The target was a BolA family transcriptional regulator from Alphaproteobacteria, or possibly one domain of it. The binder, an antibody Fv, lay across its strands and neighboring helices.

Target sequence: MNRKAKITNILNENLDLYRCYVSDVSESHKGHSGYVKGEETHFEVFIISNDFENKNRLERHKMVNNFLKNEFLGSLHSITYKLMTVSESKKN

Starting heavy (VH) and light (VL) chains: VH: EVKLEESGGGLVQPGGSMKLSCATSGFSFRLLLMDWVRQSPEKGLEWVAEILLKSTKGATYYAESVKGRFTISRDDSKRRVYLQMNTLRAEDTGIYYCTGAGVTDVPPLYWGQGTLVTVSA VL: DVVMTQTPLSLPVSLGNQASISCRSSQSLGDSFLYNLFHWYLQKPGQSPKLLIYKVSDRASGVPDRFSGSGSGTDFTLKISRVEAEDLGVYFCSQGKYAYLTFGSGTKLEIK

Folding the sequences together gives this model.
Amino acid sequence: MNRKAKITNILNENLDLYRCYVSDVSESHKGHSGYVKGEETHFEVFIISNDFENKNRLERHKMVNNFLKNEFLGSLHSITYKLMTVSESKKN
Amino acid sequence: EVKLEESGGGLVQPGGSMKLSCATSGFSFRLLLMDWVRQSPEKGLEWVAEILLKSTKGATYYAESVKGRFTISRDDSKRRVYLQMNTLRAEDTGIYYCTGAGVTDVPPLYWGQGTLVTVSA
Amino acid sequence: DVVMTQTPLSLPVSLGNQASISCRSSQSLGDSFLYNLFHWYLQKPGQSPKLLIYKVSDRASGVPDRFSGSGSGTDFTLKISRVEAEDLGVYFCSQGKYAYLTFGSGTKLEIK
Repeated sequence: MNRKAKITNILNENLDLYRCYVSDVSESHKGHSGYVKGEETHFEVFIISNDFENKNRLERHKMVNNFLKNEFLGSLHSITYKLMTVSESKKN
Repeated sequence: EVKLEESGGGLVQPGGSMKLSCATSGFSFRLLLMDWVRQSPEKGLEWVAEILLKSTKGATYYAESVKGRFTISRDDSKRRVYLQMNTLRAEDTGIYYCTGAGVTDVPPLYWGQGTLVTVSA
Repeated sequence: DVVMTQTPLSLPVSLGNQASISCRSSQSLGDSFLYNLFHWYLQKPGQSPKLLIYKVSDRASGVPDRFSGSGSGTDFTLKISRVEAEDLGVYFCSQGKYAYLTFGSGTKLEIK
């Protein structure tokens, strides 16, 4: 199972997801710190979940990072997050 | 293979009520995000309502044109989603589709065949 | 609310020629995460809509590589490099900025 699929499964198991998009953006980081050719080292993760209600941005990042902590033991270098409640996601 | 099948459409007079049903199979019911979308010659495809099946709280959302008149709901034991339509108007006439996707998929990925609702005196 | 404007509304094309359909959003999708929410659908005669292109440019399963999508900001394009008879139908763009679904008015592809 590739890292994109592992991350998606972990998030789906730990959060009550409204939306969850996991994108491997490693090739746009070629030549940067933590890039490893042929490995999934950099991700963008967009989550909409009401599990983020009453949590500030730092608390949301810590919560999600805690679910994914074992993935950072390997070659996973970074994840960029967008973490929203459903209410926040419906604002124009 | 995910299958969605709408039923319950027909002819109804203005001011009347109707309840649509969408049967789901071939996918875990709780992994679905379900929408009703309607189609008419005048307005094309128009989003109507949405329910999150993954959450046991079942958050619901409505288009402004139907808010207060329509109610989306679910029956997990029967693997069905419903659309209760009250105070029907001529402009509610159209083919009603249920649509679905997993929350990690690109919605709407699956469409039923549609059920025709005609609101006419 | 987001309004999706498609052009043209009717597109007559000869078999084998290229077709190009435009979709303009009333609000920018300038955030890269939002491009996950822009899609194209094809409704063949007598059928329900079916997903054709998702995430701006990714082909749905079974969609031939003669179909391609592109775009950014407010402007999105669907191209068919060599139109075939089976491509007949109405093409819809859709966007759900974060959560809500909105659809374009449709472009009817007609074979000359």

Numbering runs sequentially along each chain, and residues not labeled heavy or light belong to the target. Every structure and every change in binding was computed, with nothing measured. Each step was compared with the baseline, the best design up to that point.

Step 1 combined heavy P107Y with light F33Y, N36T and K55L. The proline had touched R19, the phenylalanine E44–F46 and T80–K82, and the asparagine Y21, while the lysine sat near the like-charged K4. The prediction was a regression from the baseline. No reliable pose emerged, so any relief of charge repulsion may have been outweighed by disturbed packing.

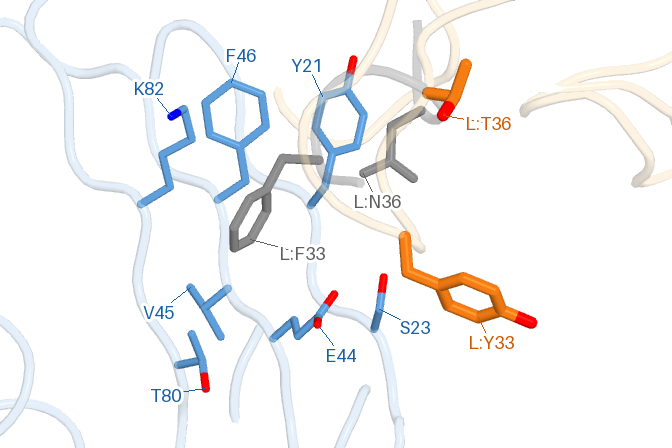
Light F33Y and N36T overlaid on the earlier pose near Y21, F46 and K82, with old side chains gray, new ones orange and target residues blue. Dashes in these pictures mark polar contacts in a single prediction; a bond that most other predictions lack is treated as absent in the text.

Step 2 tried heavy S55V and V103Y with light L37I and Y98L. Heavy S55 had hydrogen-bonded to D16, and heavy V103 had rested against L17 and Y18, pairing backbones with C20. Light L37 had met Y21, and light Y98 had met M84 and S89. The predicted effect on binding was detrimental. The pose became uncertain, perhaps because tyrosine crowded the valine's site.

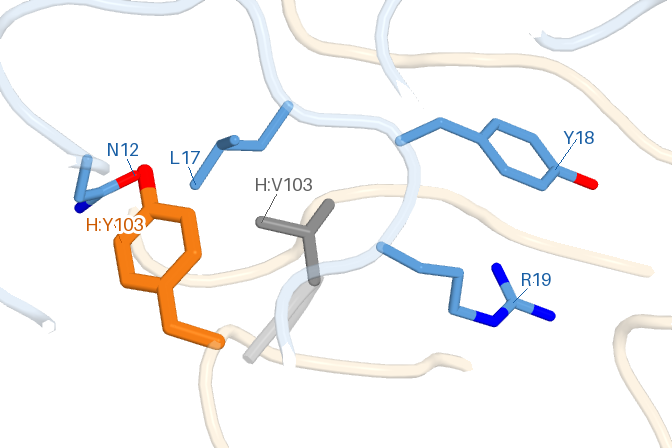
Heavy V103Y overlaid on the earlier pose beside L17 and Y18.

Step 3 brought heavy T56L, in CDR-H2, where threonine had made no lasting contact. It helped predicted binding greatly and became the baseline. The leucine settled against Y18 and N50, and neighboring heavy S55 gained packing with D16. A longer, nonpolar side chain probably covered aromatic surface that threonine could not reach.

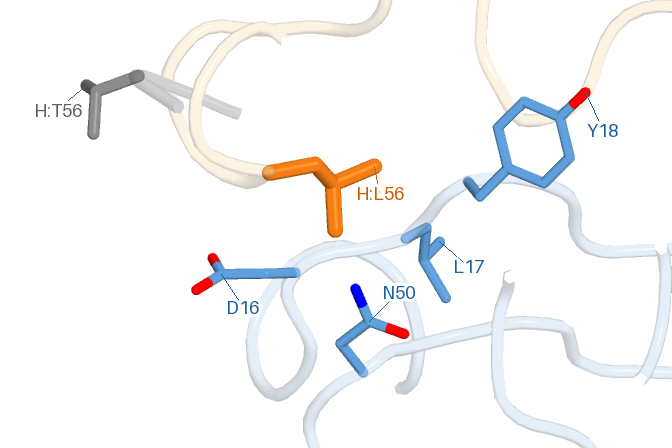
Heavy T56L beside D16, Y18 and N50, with the old binder overlaid on the new pose.

Step 4 made light Y98H, replacing a tyrosine that now touched N92. In silico, affinity was about the same, and the baseline stayed. Histidine contacted both K90 and N92, suggesting that either ring could serve beside the target's C-terminus.

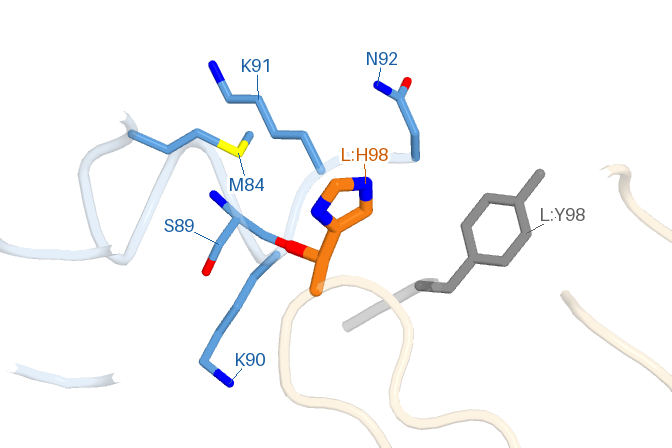
Light Y98H near K90 and N92, with the old binder overlaid on the new pose.

Step 5 joined heavy L33R and T104N to light D31Y and Y98D. The old residues had, respectively, touched Y18, touched T8, formed a salt bridge with K82 and touched N92. The short version was a prediction of far worse binding. The complex could not be placed reliably; losing the salt bridge and putting a charge against Y18 were plausible causes.

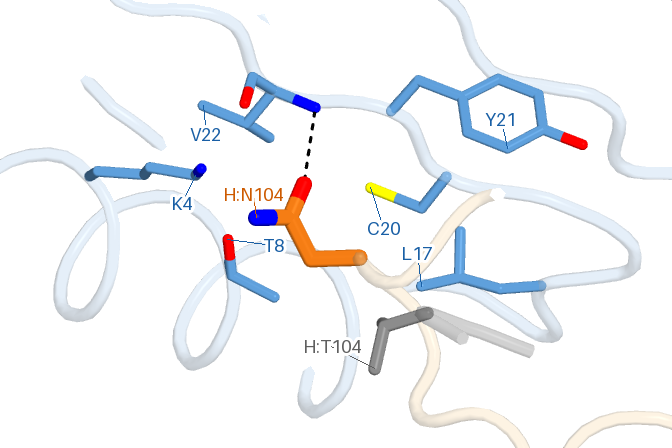
Heavy T104N near T8, L17 and C20.

Step 6 tested heavy E50N, T104M and D105F with light F33I. Heavy E50 had hydrogen-bonded to Y18 and formed salt bridges with R19 and K90. Heavy T104 had met T8, heavy D105 had grazed Y21, and light F33 had covered the patch around F46. Together, the swaps pushed predicted binding sharply downward. No dependable pose remained, possibly because both a charge anchor and a broad aromatic contact were gone.

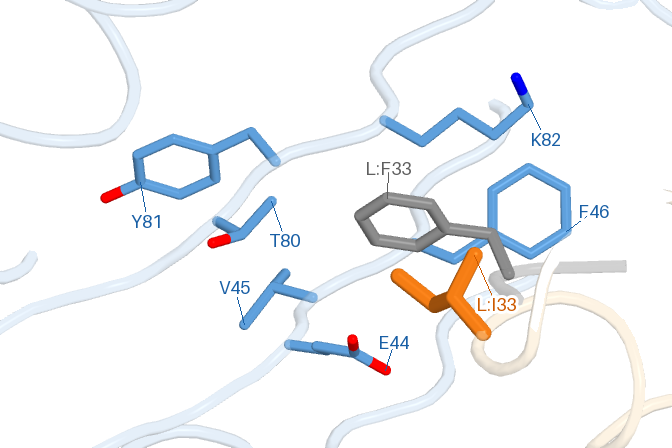
Light F33I beside E44, F46, T80 and K82.

Step 7 took in heavy S55I, L56G and V103I and light N36I, whose predecessors had contacted D16, Y18 and N50, L17–C20, and Y21, respectively. The model returned a large regression and no trustworthy pose. Glycine removed the leucine that had helped earlier, although the other swaps could have contributed.

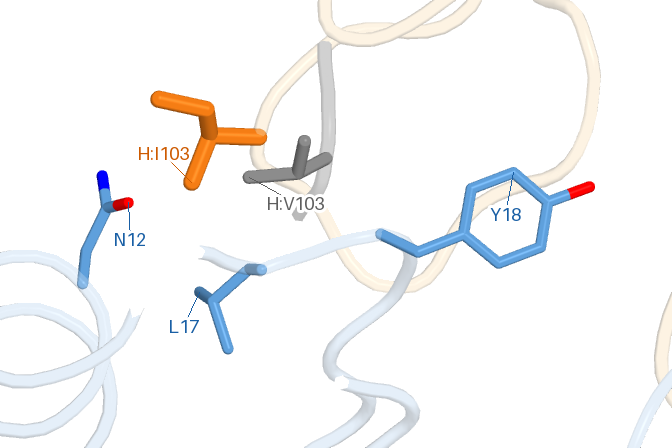
Heavy V103I overlaid on the earlier pose near N12, L17 and Y18.

Step 8 grouped heavy E50L, S55R and L56F with light S32E. The heavy residues had engaged D16, Y18, R19, N50 and K90, and light S32 had hydrogen-bonded to E44. The computed effect was strongly detrimental, leaving the pose unresolved. Leucine could not replace the glutamate's salt bridges, and the new glutamate may have repelled E44.

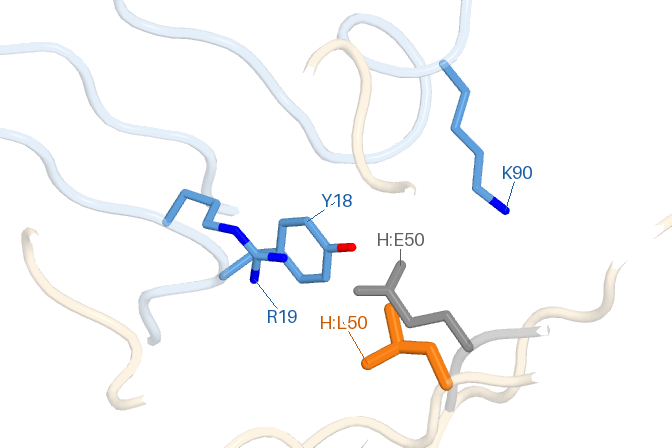
Heavy E50L beside Y18, R19 and K90.

Step 9 turned to the CDR3 loops, with heavy A101E and V106P and light G96R and A99G. Only light A99 had held a steady contact, lying against K90 and bonding to it through the backbone. The set helped predicted binding and became the baseline.

Heavy E101 formed a salt bridge with R19, and light Y98 gained K90 and K91. However, heavy P106 made no stable contact, heavy Y61 lost V86, light G99 only brushed S89 and K90, and light R96 sat near the like-charged R19. The salt bridge was an appealing explanation, but no variant isolated it.

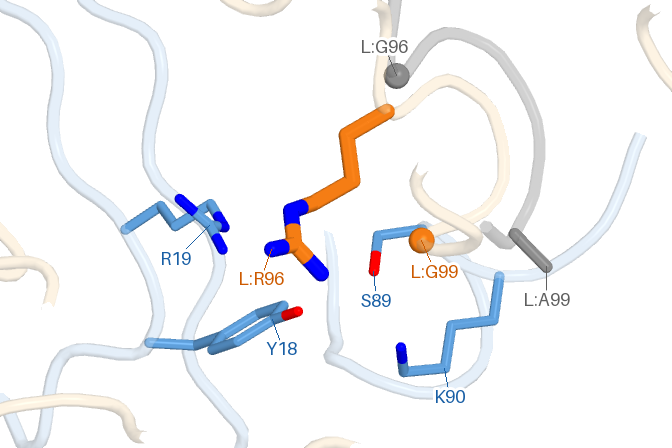
Light A99G and G96R near R19, S89 and K90.

Step 10 combined heavy V103L and D105V with light R96E. Heavy V103 had retained its L17–C20 contacts, and heavy D105 had engaged K4 by a salt bridge, C20 through the backbone and Y21 by packing. Light R96 had faced R19. In silico, affinity fell steeply, with no credible pose. An acid near R19 looked sensible by charge alone, but altering the CDR-H3 residues along C20 may have cost more.

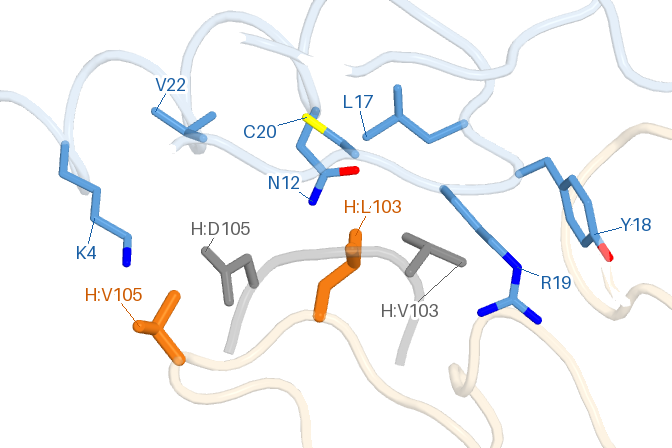
Heavy V103L and D105V overlaid on the earlier pose near K4, L17 and C20.

Step 11 tried heavy E50W and V103W with light R96Q and Y98E. The heavy pair had held L17–C20 and K90, light R96 had neighbored R19, and light Y98 had lain along K90–N92. In short, much weaker binding was expected. The pose was uncertain, and the tryptophans were probably too bulky for the space around Y18.

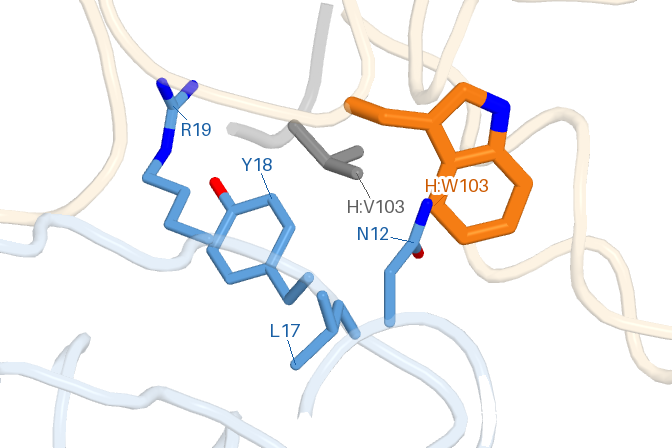
Heavy V103W overlaid on the earlier pose beside L17, Y18 and R19.

Step 12 made heavy L52M and E101W and light D31Q and L37Y. The leucines had touched Y18 and V86 (heavy) and Y21 (light), while the acids had paired with R19 and K82. These swaps drove predicted binding far downward. Methionine kept only Y18, and the other new residues found no steady partner. Heavy E50 also lost K90, heavy L56 lost D16, and heavy D105 lost its C20 bond. The vanished salt bridges likely explained part of the drop.

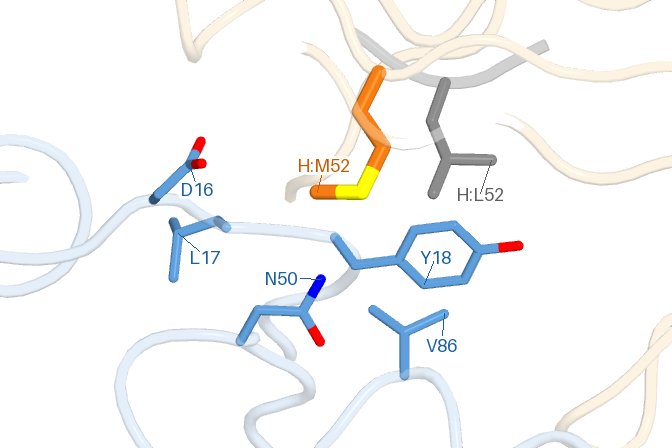
Heavy L52M near Y18 and V86.

Step 13 paired heavy D105Y with light S32F, R96K and Y100R. The aspartate had engaged K4, C20 and Y21, the arginine had neighbored R19, and the serine and tyrosine had skimmed E44 and K90, respectively. The result was a predicted regression. Heavy Y105 kept the C20 bond but traded the K4 salt bridge for packing, and light F32 met E44. Light K96 still faced R19, and light R100 held nothing. Added aromatic contact apparently did not offset the losses.

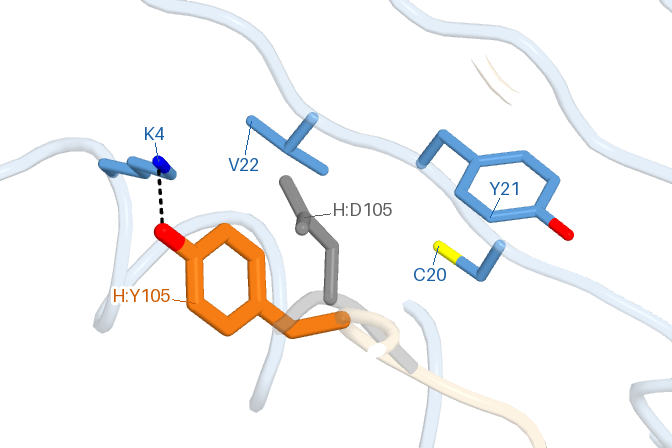
Heavy D105Y beside K4, C20 and Y21.

Step 14 tested heavy V103P and T104S with light F33H and R96A. The originals had, in order, met L17–C20, touched T8 and N12, covered the F46 patch and neighbored R19. The modelled effect was severely detrimental, and no firm pose emerged. Proline lacks a backbone NH and may have disrupted pairing with C20, while histidine offered a less hydrophobic ring.

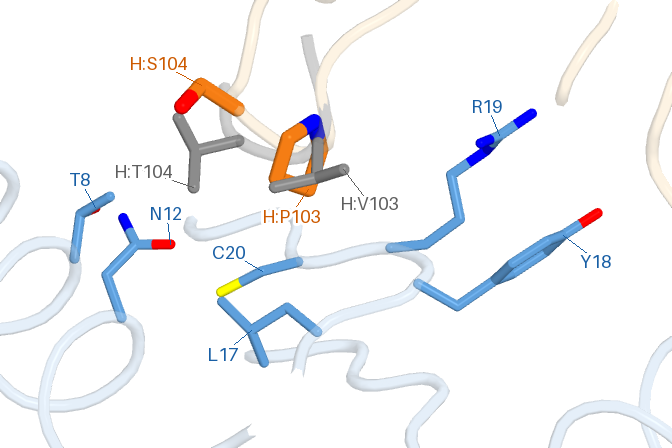
Heavy V103P and T104S near T8, L17 and C20.

Step 15 revisited light Y98H, with the tyrosine now spanning K90–N92. It left predicted binding essentially unchanged, so the baseline stayed. Histidine retained only N92, suggesting that the other contacts contributed little.

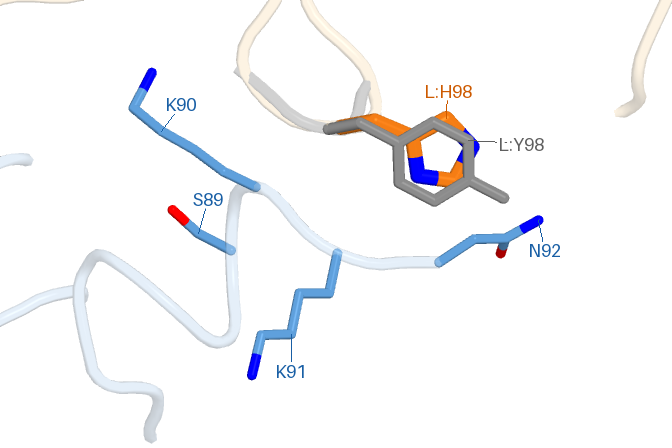
Light Y98H beside K90, K91 and N92.

Step 16 combined light Y98H with light K97A and heavy P107E. The tyrosine had spanned K90–N92, while the lysine and proline had no steady contacts. In silico, affinity rose, and this became the baseline.

Light A97 hydrogen-bonded to N92 through its own backbone, and light H98 bonded to the backbone of N92. Heavy E107 found no stable partner. Heavy L56, Y61 and P106 picked up N50, V86 and Y21, respectively, whereas heavy D105 lost its contacts. Since histidine alone had been neutral, the gain probably needed at least one companion swap, perhaps by reducing positive charge near the target's lysines.

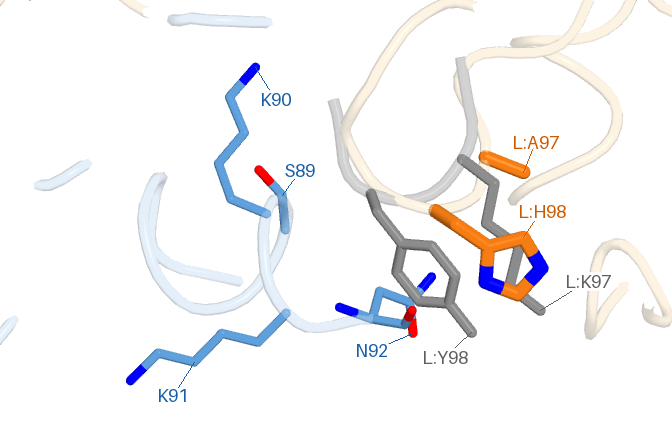
Light Y98H and K97A near K90, K91 and N92.

Step 17 tried heavy E50Y, V103M and T104L. The glutamate had held Y18 and K90, the valine L17–C20, and the threonine T8. The short version was far poorer predicted binding, without a reliable pose. Larger side chains may again have crowded this surface, with a salt bridge sacrificed too.

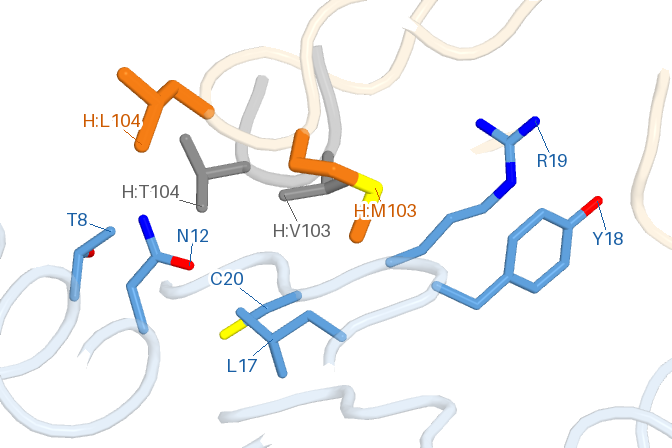
Heavy V103M and T104L overlaid on the earlier pose near T8, L17 and Y18.

Step 18 made light L34G, H98Y and Y100N. The leucine had touched F46 and K82, the histidine had bonded to N92, and the tyrosine had rested against K90. Basically, these pushed predicted binding downward. Light G34 and N100 lost contact, and light Y98 only grazed N92. Packing also disappeared between heavy L56 and N50, light D31 and K82, and light F33 and E44, suggesting a loosened interface.

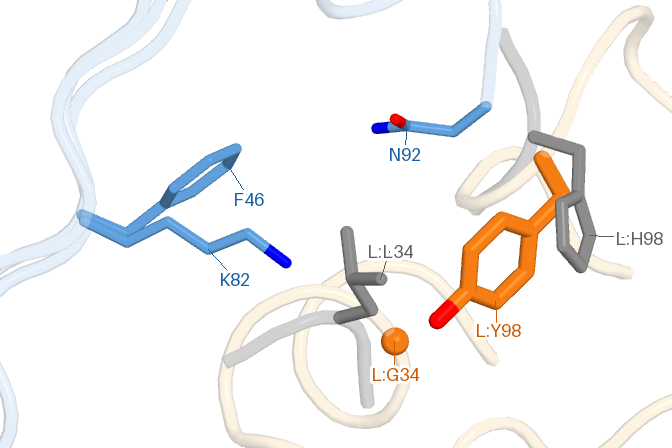
Light H98Y and L34G near F46, K82 and N92.

The best design overall came from step 16, with a confidently modelled interface and far better predicted binding than the start. It carried heavy T56L, A101E, V106P and P107E, and light G96R, K97A, Y98H and A99G.

Final sequences: VH: EVKLEESGGGLVQPGGSMKLSCATSGFSFRLLLMDWVRQSPEKGLEWVAEILLKSLKGATYYAESVKGRFTISRDDSKRRVYLQMNTLRAEDTGIYYCTGEGVTDPEPLYWGQGTLVTVSA VL: DVVMTQTPLSLPVSLGNQASISCRSSQSLGDSFLYNLFHWYLQKPGQSPKLLIYKVSDRASGVPDRFSGSGSGTDFTLKISRVEAEDLGVYFCSQRAHGYLTFGSGTKLEIK

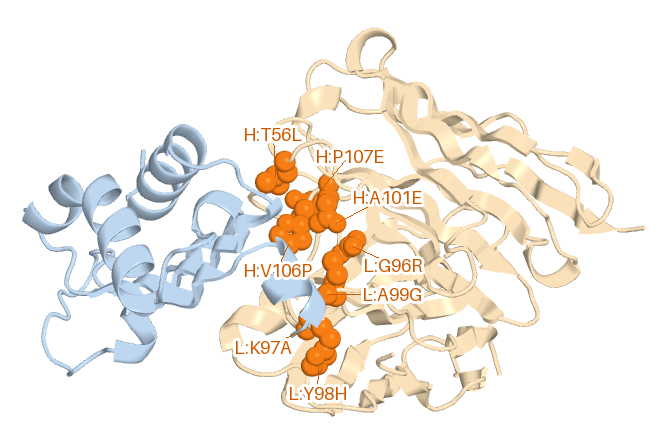
The final complex, with the target pale blue, the binder pale orange and side chains changed from the start as orange spheres.

For this target, the predictions favored nonpolar cover around Y18 from heavy L33, L52 and L56, with L56 the only gain traced to a single swap. They favored valine at heavy 103, pairing backbones with C20, and threonine at heavy 104 against T8. Light F33 and L34 supplied hydrophobic cover around F46, and light N36 and L37 met Y21. Acids at heavy 50, heavy 101 and light 31 matched K90, R19 and K82, while light 97–99 offered hydrogen bonds to the target's C-terminal end.

The predictions argued against removing those acids, enlarging heavy 103 or giving up nonpolar contacts. Every set that changed heavy E50, heavy V103 or light F33 fared worse, although those swaps always came with others, leaving their individual costs uncertain.